Q: What is the target?

A: It is a eukaryotic protein containing an F5/8 type C domain, and the sequence may cover just one domain.

Q: The target sequence is: MQNLAISDTGAIIHEFSSQYHHESRCSNLLLRDPSLVWFTSVTEQLPQYVIFKLKSEAEIYKVGIYLHGENNQNPKRIEILVSENGKDFISIIESELEHRAGDFLFKLDKPINGSFVKFLITENFGGSGIYISKCFVFGKLIEKI

The starting binder is an antibody Fv: VH: QVQLQQSGAELVKPGASVKLSCKASGYTFTHYYMYWVKQRPGQGLEWIGEIDAEDGKTNFNEKFKSKATLTVDKSSSTAYMQLSSLTSEDSAVYYCTRLFFLSYWGQGTLVTVSA VL: DIQMTQSPASLSVSVGETVTITCRASENIDKYLAWYQQKQGKSPQLLVYAADDLGDGVPSRFSGSGSGTQYSLKINSLQSEDFGSYYCQHQDDDTATFGGGTKLEIK

Predicted complex (target, then binder):
Amino acid sequence: MQNLAISDTGAIIHEFSSQYHHESRCSNLLLRDPSLVWFTSVTEQLPQYVIFKLKSEAEIYKVGIYLHGENNQNPKRIEILVSENGKDFISIIESELEHRAGDFLFKLDKPINGSFVKFLITENFGGSGIYISKCFVFGKLIEKI
Amino acid sequence: QVQLQQSGAELVKPGASVKLSCKASGYTFTHYYMYWVKQRPGQGLEWIGEIDAEDGKTNFNEKFKSKATLTVDKSSSTAYMQLSSLTSEDSAVYYCTRLFFLSYWGQGTLVTVSA
Amino acid sequence: DIQMTQSPASLSVSVGETVTITCRASENIDKYLAWYQQKQGKSPQLLVYAADDLGDGVPSRFSGSGSGTQYSLKINSLQSEDFGSYYCQHQDDDTATFGGGTKLEIK
């Protein structure tokens, strides 16, 4: 089972809301280095989001995020959405997150097909921005032809 | 583990140059800037400059623009700072650091310029 | 050049007291501001970034605040390990200017 939300499996950042500065740029989410982090603007209000475009349409089984720390900028409420066309998104996960570091993984009741995955953060634990260390989209790429 | 290992103490004469090193490990060197900071005995921190480890582009505190030269060697994950035309004002501890919320600091290199 | 004016330069306080250190930027820096602690003989350590976001492992008795040109670091119920020097820093992609520092001493 492979993470489809990284450059090694062909994903790109389709769109994102903001980033604080170059070293915390949103494209850090595409890299395997666990010390890399996306940190959002601190002068723009929530919600903050990133949309991945997968290499191709995929059958998606599990989604989530990884957080490196337990601080006031941790995401508290997350929505994860999927789209075939990058415009019409279907909510697949809505959750309140524990205030902790580590993996937050959500296994889907039924697999869903999609080409775009949106991570939307609507609340944090009191900071001005939010960070995410990794986004996970576990599934199988659907080969055309 | 992220580590920034700096070169050893230097005792140098006025007018000479010195080249300090900072070896990074435990992270992808080319994804971050490397910052250099000066601290004279009993005094505060002064930013010297920064270098983008990917393309070598630098930004300097104007006070240090003619004093310091910053370079990187990507193959060894090592940043360098050369200080030229040394005077007693250059006697200090020099830190390399990766700033921001995942901040890591080298242990510092003492440079002593003896008259 | 953005100037960072930090006050007070030194402060003598007792364990259990609450301390506030201030930092003024010569122009709006949009919360591109960090706070560092340096214990004697040690490298600096991050406390706060982006004006009010705590660094990893930093105790909750530390808090940052401010916007525009005016920023503060607050230490509630000061502990014996908190004595040392504190620095604000304006840090964005182009600059990393420090304030003059505040030495926090036991009374």

Where does it sit?

A: Mostly on loops: the target's Y20 to R25, its L31 to F39, and nearby V42, Q73 and S128, plus Y131 on a strand. Binder residues are marked HC or LC for heavy or light chain, and unmarked residues are the target's. Numbering runs sequentially along each chain. Every structure and effect on binding here is a computed prediction, not a measurement.

Q: What does HC Y33T do?

A: Computed binding goes down relative to the parent, meaning the best design so far. The tyrosine lies against H22 and E23. Threonine keeps the backbone hydrogen bond to E23 and adds another, but the packing disappears, as does the bond from HC Y35 to E23. A small polar side chain seems a poor substitute for the ring.

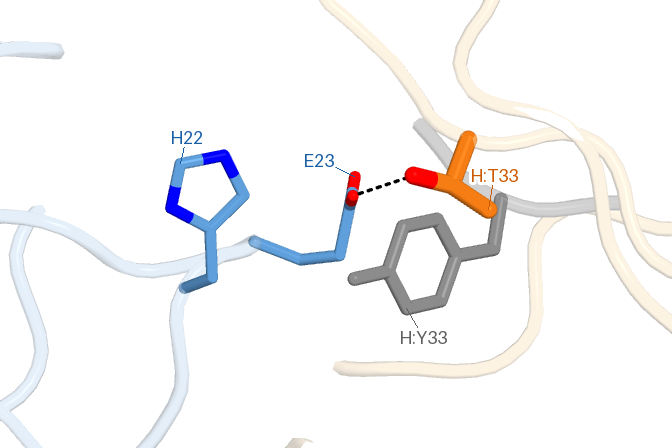
HC Y33T beside H22 and E23, with the old side chain gray, the new one orange and target residues blue. In every panel, a dashed line is a polar contact in that particular model; the text counts only contacts that most of the models share.

Q: What about HC T28V, HC Y32F and LC K31I?

A: This mutant ranks worse. Each replacement removes a polar group, and hydrogen bonds vanish accordingly: from HC 28 to D33, from HC 32 to S35, and from LC 31 to S128. The LC 31 backbone also releases Y20. A new bond from HC H31 to D33 apparently cannot compensate.

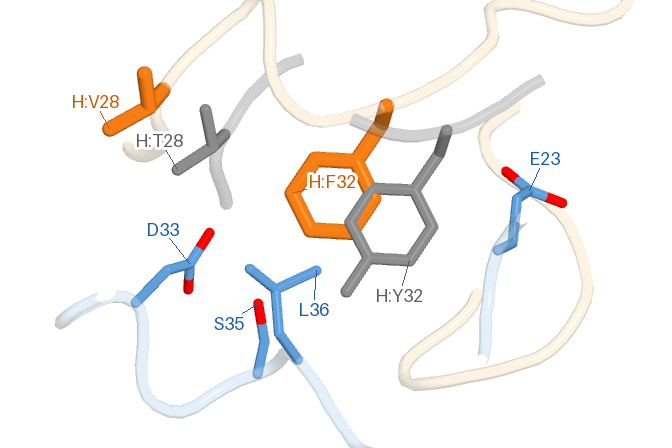
HC Y32F and HC T28V with target E23, D33, S35 and L36.

Q: And HC Y33F, HC F101W, LC D52E and LC D93N?

A: Together they lower computed binding. The tryptophan gains contact with F39 and a hydrogen bond to H68, and LC N93 still bonds to the H22 backbone. However, HC F33 stops packing against E23, and LC E52 loses hydrogen bonds to N72 and S128. The losses plausibly outweigh the gains.

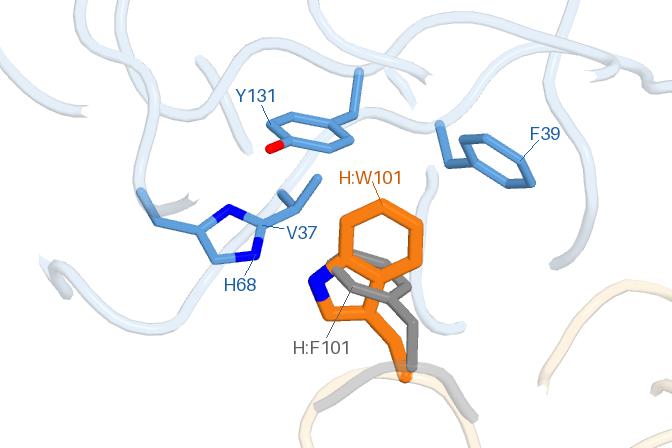
HC F101W among target V37, F39, H68 and Y131.

Q: How does HC L102E fare?

A: It ranks better and becomes the parent. Leucine rests against S35, whereas glutamate only grazes H68. Elsewhere, HC H31 gains packing and a hydrogen bond with D33, while HC Y32 loses its bond to the S35 backbone. The benefit may be indirect, since the glutamate's own contacts explain little.

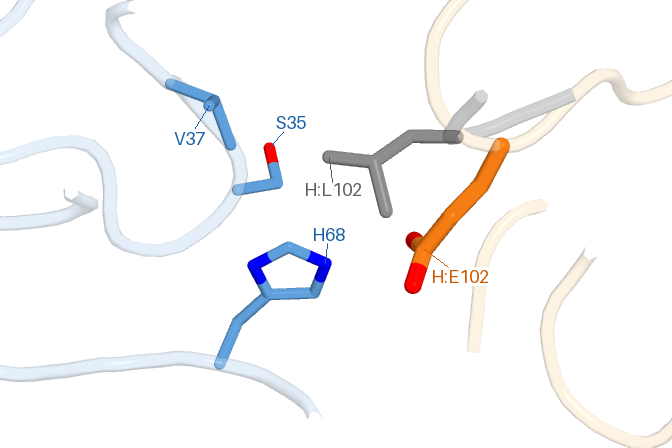
HC L102E near target S35, V37 and H68.

Q: What happens with HC Y33R, LC K31R, LC Y32W and LC D93P?

A: Computed binding drops sharply, and the binder has no reliable placement. In the parent, these four residues hold the loop from Y20 to E23. Larger side chains and a rigid proline might spoil that fit, but no single replacement can be blamed.

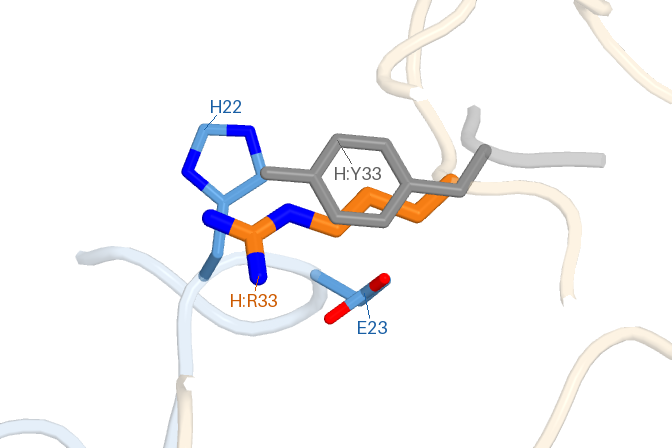
HC Y33R with target H22 and E23.

Q: And HC T28N, HC F101N, LC L33I and LC D93G?

A: That mutant ranks far worse. HC N101 gives up the phenylalanine's packing against V37, H68 and Y131, and LC G93 loses packing on H21 and H22 and a hydrogen bond to the H22 backbone. The other two positions remain marginal contacts, so weakening these two patches is the likelier cause.

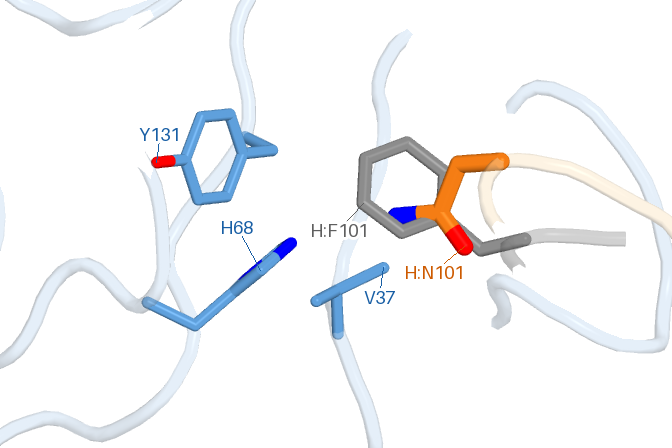
HC F101N beside target V37, H68 and Y131.

Q: What comes of HC Y32Q, HC Y35F and LC K31P?

A: Computed binding goes down. HC Q32 trades hydrogen bonds with D33 and S35 for one to the E23 backbone. HC F35 touches E23 but lacks the hydroxyl that bonds to it, and LC P31 reaches T43 while losing S128. The effects cannot be separated.

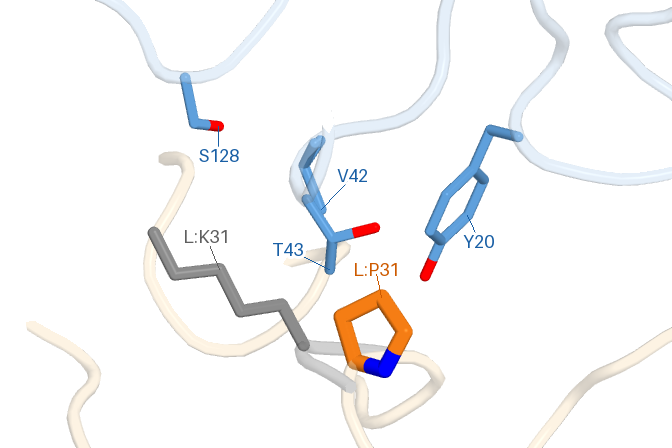
LC K31P with target Y20, V42, T43 and S128.

Q: What about HC H31E, LC D53I and LC Q91I?

A: Computed binding goes up, and all three join HC L102E in the parent. HC E31 leaves D33 but keeps L31 and L36, and forms a salt bridge and a backbone hydrogen bond with R25. LC I53 keeps Q73 and adds F39, a natural partner for a nonpolar side chain. LC 91 shifts its faint contact from H21 and E23 to Y20. Either the charge pairing or the added packing could contribute.

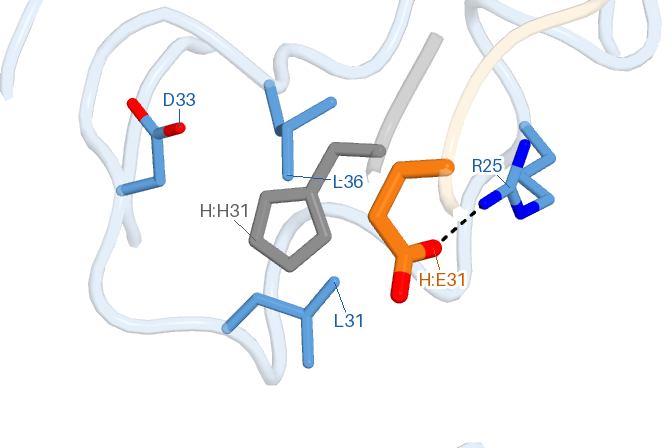
HC H31E among target R25, L31, D33 and L36.

Q: How do HC Y32N, LC L33K and LC D93E fare?

A: They rank far worse, with no dependable pose. In the parent, HC Y32 lies against E23 and L36, and LC D93 bonds to the H22 backbone. LC L33 hardly meets the target, but this position usually faces the antibody's core, where lysine could be disruptive.

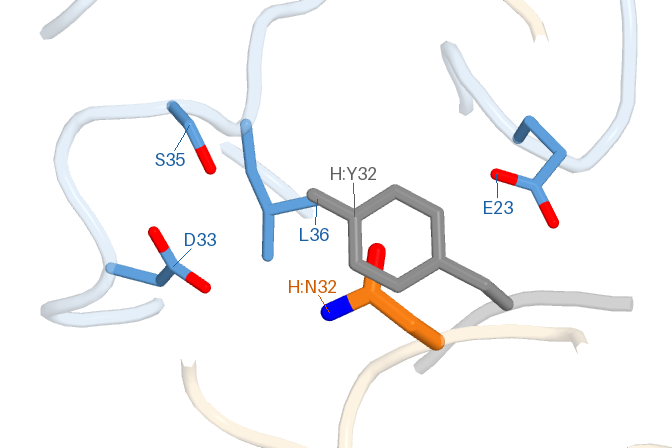
HC Y32N with target E23, D33, S35 and L36.

Q: And HC Y32D, LC K31G, LC A50M and LC D92E?

A: Computed binding falls steeply, leaving the new contacts uncertain. The parent's LC A50 fits against Y20 and V42, where methionine may be too large. The other replacements put at risk HC Y32's packing, LC K31's contacts with V42 and T43, and LC D92's backbone bond to H21.

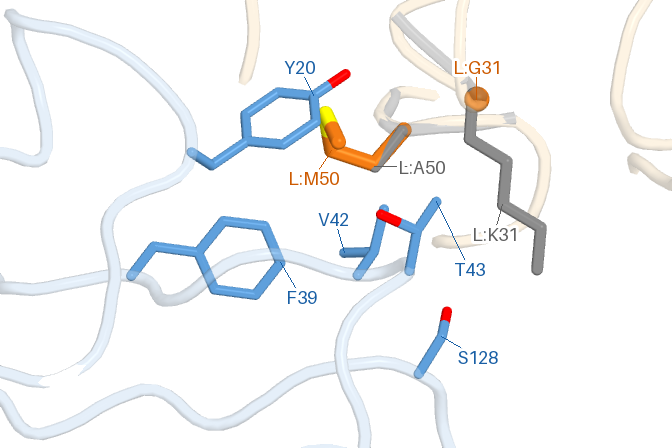
LC A50M and LC K31G, overlaid on the parent's pose, with target Y20, F39, V42, T43 and S128.

Q: What do HC E31Y, HC F101I and LC I91N do?

A: The ranking is about level, so the parent stays. HC Y31 loses the R25 salt bridge but retains the backbone bond and the packing on L31 and L36. HC I101 only brushes V37, where phenylalanine packs against V37 and F39, and LC 91 remains peripheral. Neither the salt bridge nor that ring appears essential here.

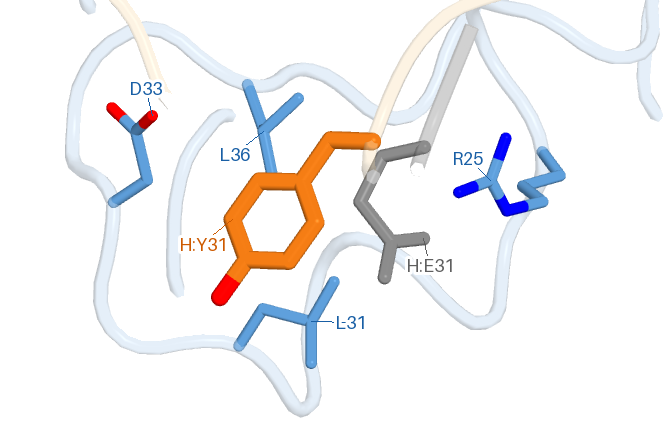
HC E31Y near target R25, L31, D33 and L36.

Q: What about HC Y33P, HC D52F and LC D93Y?

A: This mutant ranks far worse and cannot be placed with confidence. Proline has neither the aromatic ring that covers H21 and H22 nor a backbone NH to offer E23. The two aspartates also lie by H22, so bulky replacements might crowd it.

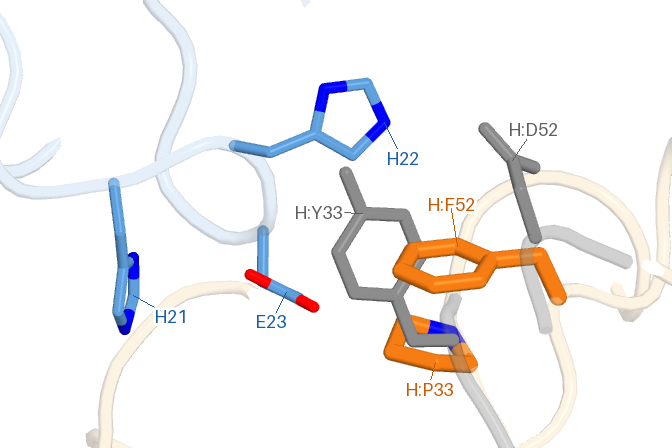
HC Y33P and HC D52F with target H21, H22 and E23.

Q: And HC Y32H alone?

A: Computed binding goes down. Histidine keeps L36 and exchanges packing on E23 for a hydrogen bond. Next door, HC E31 loses its R25 salt bridge and sits near the like-charged D33. Tyrosine may help position this whole binder loop.

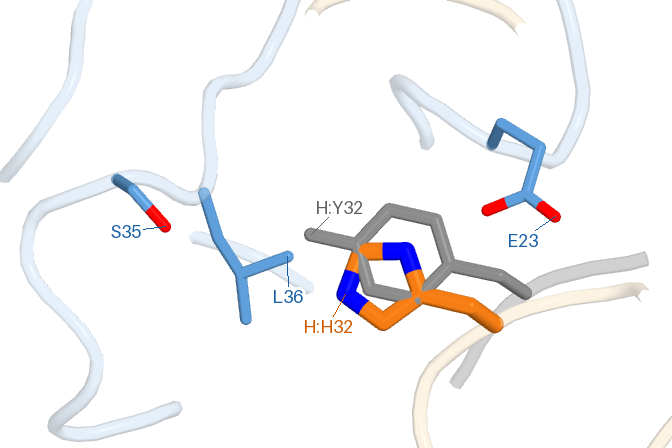
HC Y32H beside target E23, S35 and L36.

Q: What follows from HC D52Q, HC F100N and LC Y32G?

A: The mutant ranks worse. HC N100 loses the ring's packing against Y20, H21 and S24, while LC G32 gives up both packing and a hydrogen bond at Y20. HC 52 has little contact to lose. Removing two rings from around Y20 is the probable cost.

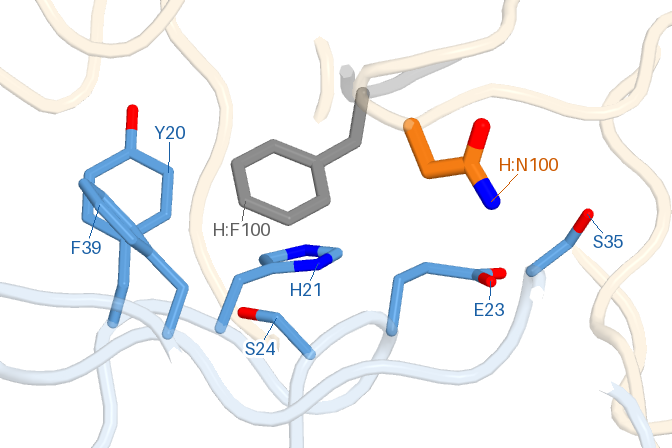
HC F100N with target Y20, H21, E23, S24, S35 and F39.

Q: How about HC E31Y, HC A53P, HC F101L and LC D30K?

A: Computed binding rises, and the parent takes all four. HC Y31 gives up the bonds to R25 and spreads across L31, D33 and L36. HC L101 has less contact than phenylalanine, HC 53 has no lasting contact either way, and LC 30 still just skims V42 and T43. Elsewhere, HC F100 gains packing on E23, and LC D93 on H22. The contacts do not clearly explain the gain, especially as HC E31Y also appears in a level mutant. Proline might steady its loop.

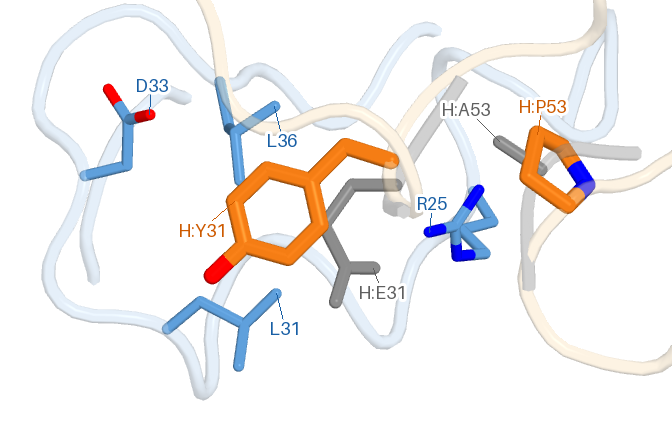
HC E31Y and HC A53P with target R25, L31, D33 and L36.

Q: And HC Y33Q, HC F100S and LC K30T?

A: They rank worse. HC Q33 holds E23 but leaves H21 and H22, and HC S100 keeps only a trace of contact with E23, losing Y20, H21 and S24. Contacts at LC 30 stay faint. Lost aromatic packing again seems responsible.

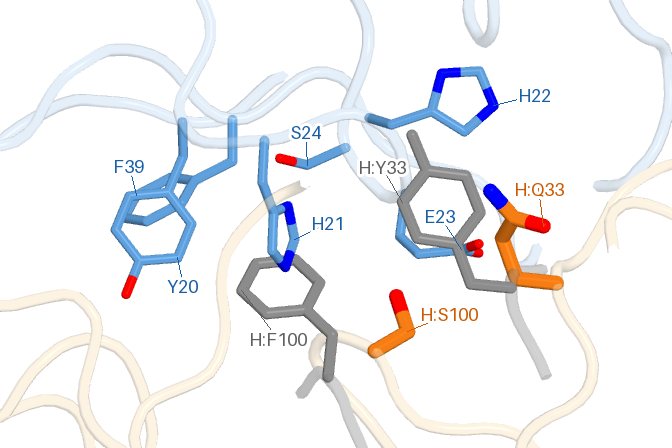
HC F100S and HC Y33Q with target Y20, H21, H22, E23, S24 and F39.

Q: What does HC T28L do?

A: Computed binding is essentially unchanged, and the parent stays. Leucine rests against D33, which threonine scarcely reaches, while HC Y35 loses a hydrogen bond to H21. The extra contact brings no evident net benefit.

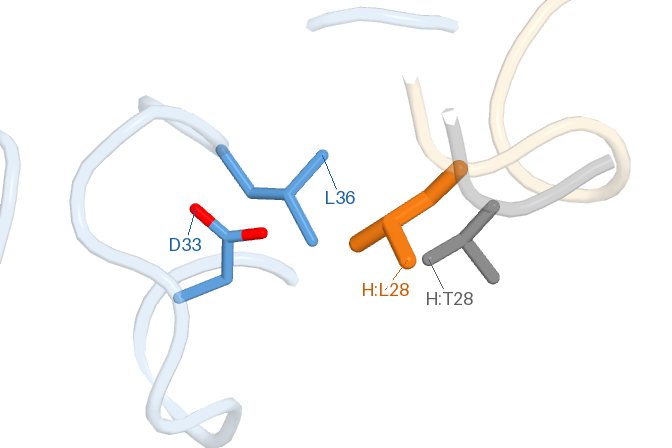
HC T28L beside target D33 and L36.

Q: Which design is best overall?

A: The one carrying HC H31Y, HC A53P, HC F101L, HC L102E, LC D30K, LC D53I and LC Q91I. It ranks far better than the start, with a confidently predicted interface: VH: QVQLQQSGAELVKPGASVKLSCKASGYTFTYYYMYWVKQRPGQGLEWIGEIDPEDGKTNFNEKFKSKATLTVDKSSSTAYMQLSSLTSEDSAVYYCTRLFLESYWGQGTLVTVSA VL: DIQMTQSPASLSVSVGETVTITCRASENIKKYLAWYQQKQGKSPQLLVYAADILGDGVPSRFSGSGSGTQYSLKINSLQSEDFGSYYCQHIDDDTATFGGGTKLEIK

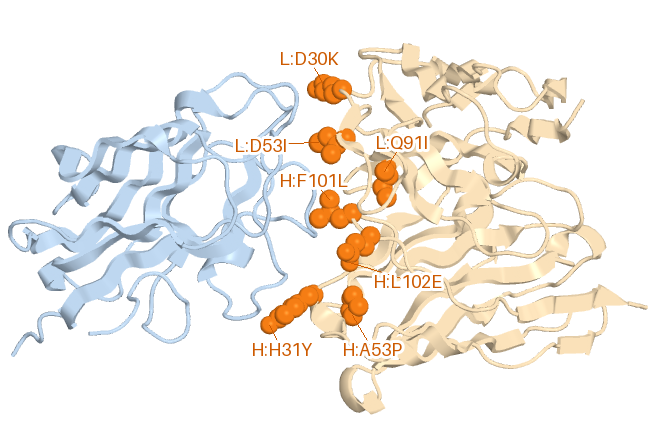
The final complex, with the target pale blue, the binder pale orange and side chains that differ from the start as orange spheres.

Q: So what does this target want from a binder?

A: The predictions favor aromatic rings around the target's Y20 to S24 loop, supplied by HC Y33, HC F100 and LC Y32. Hydrogen bonds from HC Y35, LC K31, LC D92 and LC D93 secure the same loop. Tyrosines at HC 31 and HC 32 cover L36 and its neighbors. Around F39, the favored design uses aromatic LC Y49, small LC A50 and nonpolar LC I53, with LC D52 bonding to S128. Glutamate is preferred to leucine at HC 102, the only gain traced to a single replacement, while HC 28 and HC 101 can accommodate leucine.

The predictions argue against replacing HC Y32 or HC Y33, or putting small polar residues at HC 100. Every mutant altering LC K31 or LC D93 also ranks worse, although those replacements, like the ones at HC 100, always come with others.